Researcher: The target is a deaminase from Micrococcales. Its site spans helices and loops, with a hydrophobic patch bordered by charged residues, and the binder is a 70-residue minibinder.

Target sequence: MAAPLIYFSTVSLDGYREDADGRFDWSSPDEEVHGFINELFAPVTLHLYGRRNHDIMMFWDETSPDELEGASREWGRYWNGVDKVIYSRTLTETPMRRARLRADFDIDEVRRWKAESDAPIGIGGGELASVAARAGVVDELHMIVTPTLLGGGTPYLDHGIRRELELLDERRFAGGSVYLRYRIA

Starting binder: MKVDLDKYTKKQQKLIKKMQREFKKNPELAEYFAEEFKELVKNPGKHSDYVFENLLFNMFAYRRMYERRR

Co-folded model of the target and the binder:
Amino acid sequence: MAAPLIYFSTVSLDGYREDADGRFDWSSPDEEVHGFINELFAPVTLHLYGRRNHDIMMFWDETSPDELEGASREWGRYWNGVDKVIYSRTLTETPMRRARLRADFDIDEVRRWKAESDAPIGIGGGELASVAARAGVVDELHMIVTPTLLGGGTPYLDHGIRRELELLDERRFAGGSVYLRYRIA
Amino acid sequence: MKVDLDKYTKKQQKLIKKMQREFKKNPELAEYFAEEFKELVKNPGKHSDYVFENLLFNMFAYRRMYERRR
Repeated sequence: MAAPLIYFSTVSLDGYREDADGRFDWSSPDEEVHGFINELFAPVTLHLYGRRNHDIMMFWDETSPDELEGASREWGRYWNGVDKVIYSRTLTETPMRRARLRADFDIDEVRRWKAESDAPIGIGGGELASVAARAGVVDELHMIVTPTLLGGGTPYLDHGIRRELELLDERRFAGGSVYLRYRIA
Repeated sequence: MKVDLDKYTKKQQKLIKKMQREFKKNPELAEYFAEEFKELVKNPGKHSDYVFENLLFNMFAYRRMYERRR
């Protein structure tokens, strides 16, 4: 049985992962939510990212986990030890630990990794996740819905993807965010 | 901005100094993060280390995206 490819993002109640200015700091997790994210990703052994997520996540490579505490330190340690594939036609090298560069996103390669892996694979970035979802290779949608209406911005998934979903799990957080886990496919 | 660092934990002092350096290198960050930074440096004892760490993360991430725009 193939390993699941999972897409996670924080999202506004009205469905955006970034506001109209491209900002995502309004969705920053509190420590309870960050700890949950650490638990969610603990079994994930490979991440597939585009250039934008690569640039954002470089914080964890540039900041030693020993300089952090609690949930942030735990994430930093996890991040520095996990494998990544970065898809970009513009990035020619990266100091990101355990990262490989690819110019093009290859769905057949992803299917092979899913067939060979014993662990979930993460995909990050809505554009990359949208390509994967259109190809039918995304198995689960994970989101943390923040208690925010943005009124516009960048959607969780690109427009034009219509699928029926099965709710697998949910959790309410003290700060008003809600985790949702759906099967897609 | 001048900060009375002795009112903060050693970890928070280091994080504050990193944030001050980021503002100095990238004055544009003030448009987005100055109010949150002021909240931290005017309210010792109110916020956990996590809140400082999260602000630093957002400043770094924005800086990387902002630098590409230039």

Modeller: Every structure and binding outcome here comes from computation rather than experiment. The binder's third helix lies across target F24, I56, F59 and W60, while its first helix reaches target E67 and E69. Each design modifies the baseline, meaning the best binder so far.

Researcher: In the binder, D49 sits near target E69, Y50 against target P29 to E31 and H34, F60 on target F59, and R63 just reaches target E62. Would D49G/Y50N/F60V/R63M bind better or worse?

Modeller: Far worse, by prediction, with no reliable placement. Losing two aromatic rings may be responsible, but no replacement is isolated.

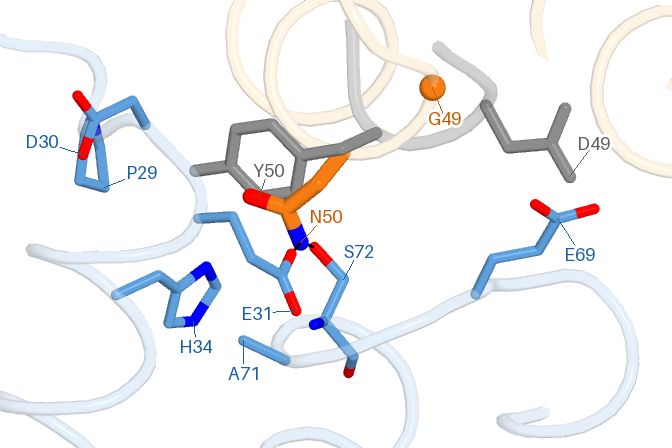
Y50N and D49G near target P29, H34 and E69, with old side chains gray, new ones orange and target residues blue. Dashes in these pictures mark polar contacts in a single prediction; the text follows the consensus of the predictions, so the two can differ.

Researcher: Binder N54 hydrogen-bonds to target S28, F57 and M65 cover the hydrophobic patch, and R68 pairs with target D55. Does N54Q/F57K/M65W/R68E disrupt association?

Modeller: Yes, severe disruption is predicted, and the binder finds no dependable position. Lysine in a hydrophobic patch and glutamate facing aspartate are plausible causes.

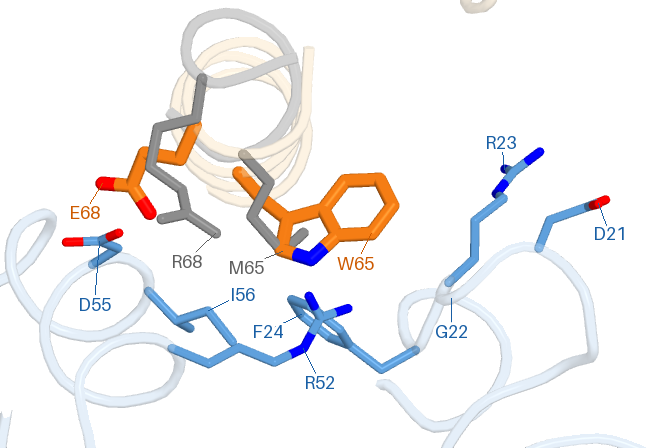
M65W and R68E overlaid on the earlier pose, near target F24, R52, D55 and I56.

Researcher: Binder Y32 and F33 touch target R23 and D25 respectively, A61 meets target F24 and I56, and R63 grazes target E62. What happens with Y32W/F33E/A61Y/R63Y?

Modeller: Predicted binding drops sharply, leaving no trustworthy arrangement. Tyrosine may not fit alanine's space, and the glutamate may repel target D25.

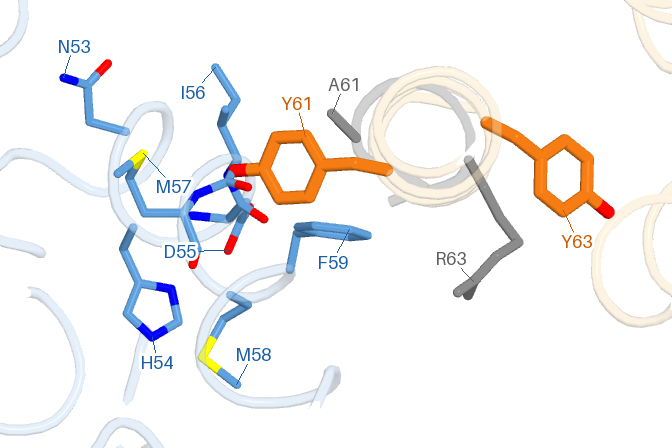
A61Y and R63Y overlaid on the earlier pose, near target D55, I56 and F59.

Researcher: Binder L56 rests on target F59. Does L56Y improve binding?

Modeller: No, it is predicted to bind worse. Tyrosine still touches target F59, but binder N54 loses its hydrogen bond to target S28. Perhaps the larger ring disturbs the helix's seating.

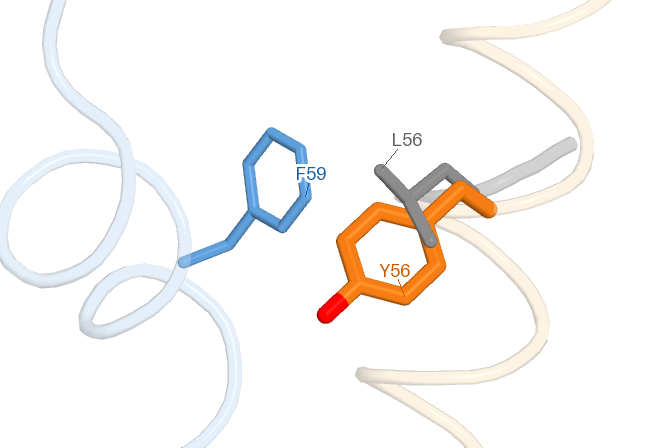
L56Y beside target F59.

Researcher: Binder D49 faces a like charge in target E69. Does D49T compromise binding?

Modeller: No, it's a predicted improvement, and D49T enters the baseline. Threonine touches and hydrogen-bonds to target E69. Exchanging repulsion for that bond apparently outweighs losing binder K11's salt bridge to the same glutamate and binder Y32's packing against target R23.

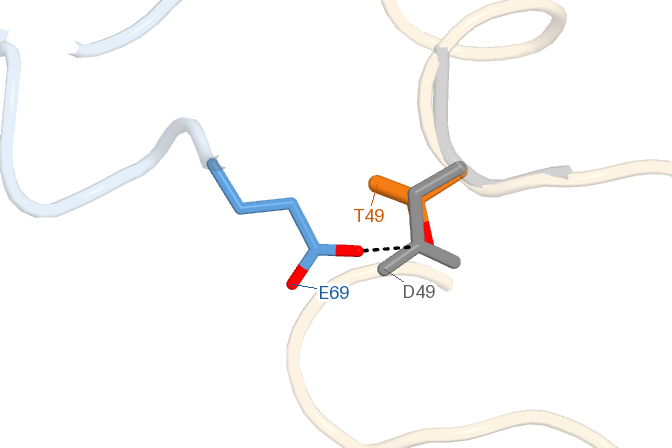
D49T beside target E69.

Researcher: Binder E53 hydrogen-bonds to target E69's backbone and S72, and N54 to target S28. A61 meets target F24, and M65 target R52 and I56. Is E53R/N54Y/A61V/M65E a gain, loss or wash?

Modeller: A large predicted loss, with no convincing placement. Added bulk and a carboxylate beside target I56 could both contribute.

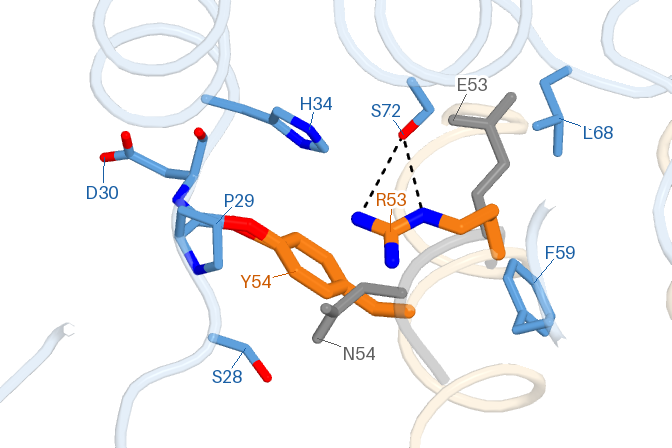
E53R and N54Y near target S28, H34, L68 and S72.

Researcher: Besides those hydrogen bonds, binder E53 leans on target L68. Would E53S bind better or worse?

Modeller: Neither; predicted binding is about the same, so E53 stays. Serine keeps only the bond to target S72, while contacts elsewhere rearrange. The long acidic side chain seems dispensable.

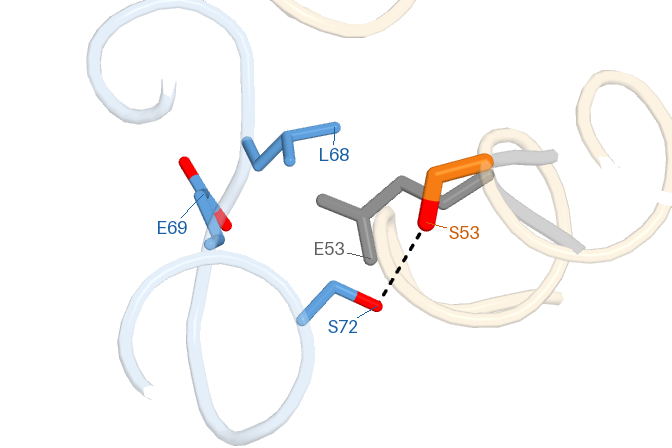
E53S near target L68, E69 and S72.

Researcher: Binder K11 touches target L68 and E69, bonds to the former's backbone, and lies near target R73. Does K11S disrupt association?

Modeller: No, modelled association is essentially unaffected, and K11 stays. Serine hydrogen-bonds to target E69, which, with less repulsion from target R73, may offset the lost contacts.

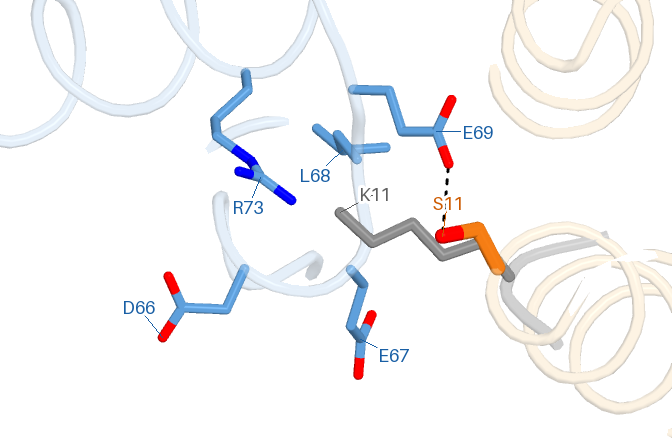
K11S near target L68, E69 and R73.

Researcher: Binder F57 nestles among target I56, F59 and W60. What happens with F57M?

Modeller: Predicted binding falls steeply. Methionine reaches target F59 and W60 but loses I56. A flexible chain probably fills this space less well than a flat phenyl ring.

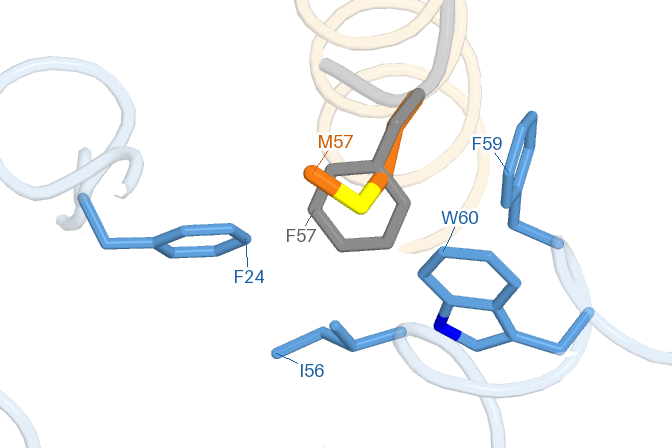
F57M among target F24, I56, F59 and W60.

Researcher: Binder Y50 hydrogen-bonds to target P29 and H34, F57 fills the patch, N58 bonds to target S28, and Y62 to target F24 and D25. Does Y50S/F57M/N58R/Y62N improve binding?

Modeller: No, predicted binding is far worse, and the binder shifts. S50 and N62 make little contact, M57 still meets the patch, and R58 approaches the like-charged target R23. F57M is costly alone, and removing both tyrosines probably hurts too.

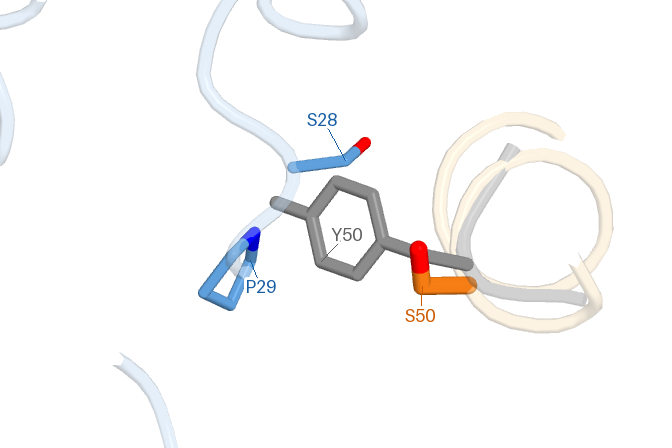
Y50S near target S28 and P29, with the old binder overlaid on the new pose.

Researcher: Binder L15 grazes target E67, Y32 grazes target R23, and L56 and F60 flank target F59, with F60 also touching target E62. Does L15F/Y32T/L56R/F60H compromise binding?

Modeller: Yes, according to the prediction. R56 and H60 both still touch target F59, adding a salt bridge to target E67 and a backbone hydrogen bond respectively. Those polar gains may not repay the loss of hydrophobic cover.

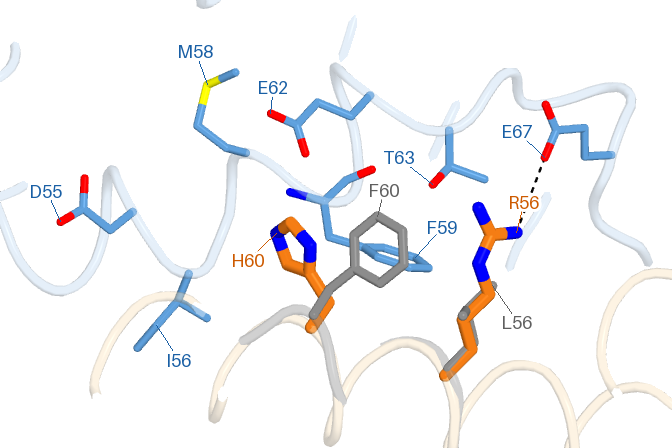
F60H and L56R near target F59, E62 and E67.

Researcher: Binder F33 brushes target R23 and D25, L56 and F60 flank target F59, and R63 now pairs with target E62. Is F33R/L56V/F60V/R63L a gain, loss or wash?

Modeller: A predicted loss. R33 gains a salt bridge to target D25, but those from binder positions 63 and 18 disappear. Both valines reach target F59, probably covering it less fully.

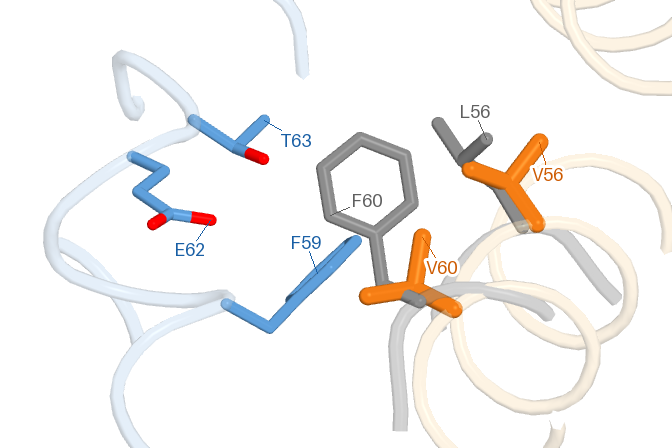
F60V and L56V near target F59, E62 and T63.

Researcher: Binder R68 pairs with target D55 but sits near target R51. Would R68A bind better or worse?

Modeller: Neither, by prediction, so R68 stays. Alanine hardly reaches target D55. Removing an attraction and a repulsion together may cancel out.

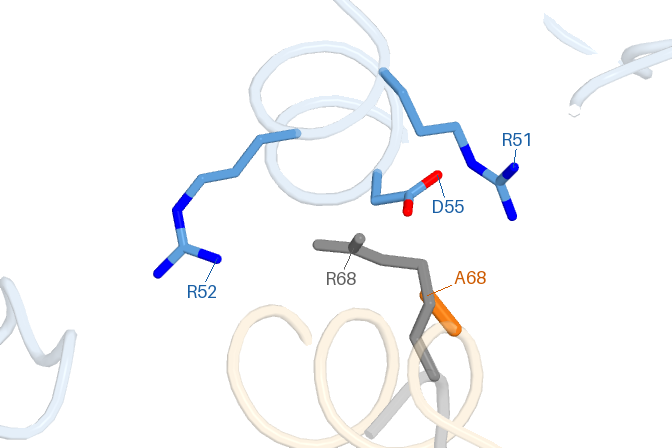
R68A near target R51, R52 and D55.

Researcher: Binder F33 skims target R23 and D25, Y50 bonds to target P29 and H34, N54 to target S28, and L56 touches target F59. Does F33L/Y50F/N54L/L56F disrupt association?

Modeller: Yes, modelled association weakens. F50, L54 and F56 keep their neighbours, but the hydrogen bonds from positions 50 and 54 vanish. That is a plausible cause, though not isolated.

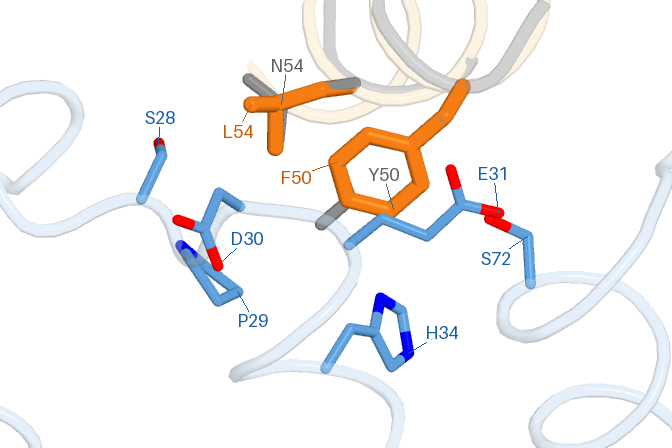
Y50F and N54L near target S28, P29 and H34.

Researcher: Binder K11 and T49 touch target E69, K18 pairs with target E67, and F57 occupies the patch. What happens with K11Q/K18R/T49I/F57W?

Modeller: Binding is expected to fall greatly. R18 keeps the salt bridge and W57 reaches more residues, but I49 cannot hydrogen-bond to target E69, and binder Y50 loses its bonds to target P29 and H34. The larger indole may displace the helix.

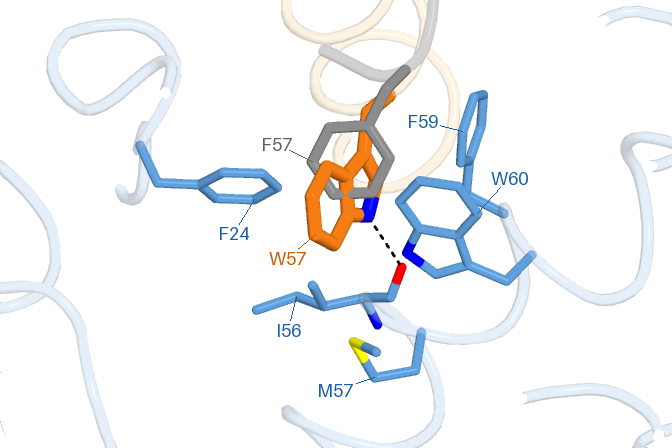
F57W among target F24, I56, M57, F59 and W60.

Researcher: Binder E53 bonds to target E69 and S72, Y62 to target F24 and D25, R64 pairs with target E62, and M65 touches target R52 and I56. Does E53R/Y62E/R64H/M65S improve binding?

Modeller: No, it is predicted to bind much worse. R53 gains contact with target F59 and W60, but binder E62 and S65 largely disengage and H64 lacks the salt bridge. Those losses probably dominate.

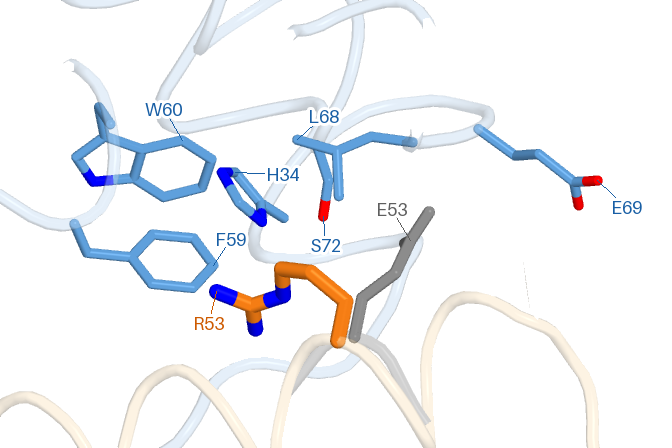
E53R near target F59, W60, L68 and S72.

Researcher: Binder Y32 grazes target R23, N54 and N58 bond to target S28, N58 also touches target D25, and M65 meets target R52 and I56. Does Y32M/N54Q/N58F/M65L compromise binding?

Modeller: No, it's a predicted improvement and becomes the baseline. Q54 and L65 preserve the old contacts, and M32 stays peripheral. F58 gives up a hydrogen bond but lies against target F24, D25 and S28, and target F24 now meets binder Y62 instead of A61. The added aromatic packing may explain the gain, though no replacement can be credited alone.

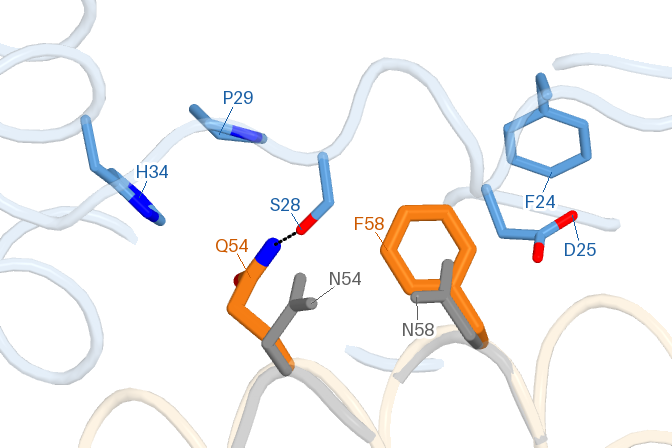
N58F and N54Q near target F24, D25 and S28.

Researcher: Which design is best overall?

Modeller: The one carrying Y32M/D49T/N54Q/N58F/M65L. It is predicted to bind better than the start, with a confidently modelled interface.

Its sequence: MKVDLDKYTKKQQKLIKKMQREFKKNPELAEMFAEEFKELVKNPGKHSTYVFEQLLFFMFAYRRLYERRR

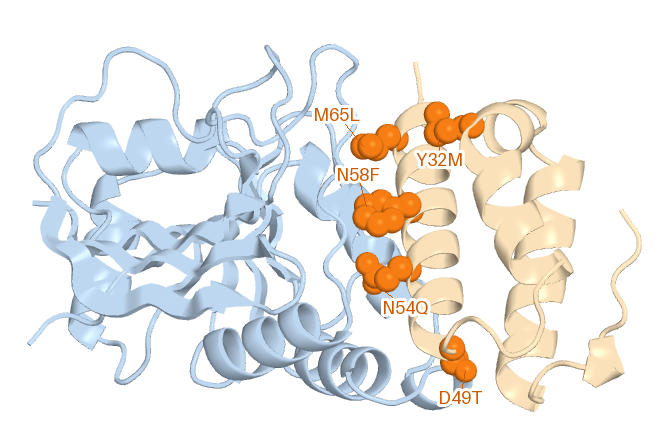
The final complex, with the target pale blue, the binder pale orange and side chains that differ from the start as orange spheres.

Researcher: What does this target want from a binder?

Modeller: The predictions favor a helix with a well-fitted hydrophobic face. The clearest case is phenylalanine at binder 57, against target I56, F59 and W60. Binder L56 and F60 flank target F59, while F58, a small A61, Y62 and L65 extend the cover toward target F24 and I56, though most of that evidence comes from combined replacements.

Around this core, they favor neutral hydrogen-bonding side chains: binder T49 to target E69, Y50 to target P29 and H34, and an amide at 54 to target S28. Binder K18, R63 and R64 supply salt bridges to the acidic rim, whereas binder positions 11, 53 and 68 each tolerate a small residue.

They disfavor aspartate at binder 49, methionine at 57 and tyrosine at 56. Combinations that put charge or excess bulk into the core, or remove binder Y50 or Y62, also fare poorly, even when they make new contacts.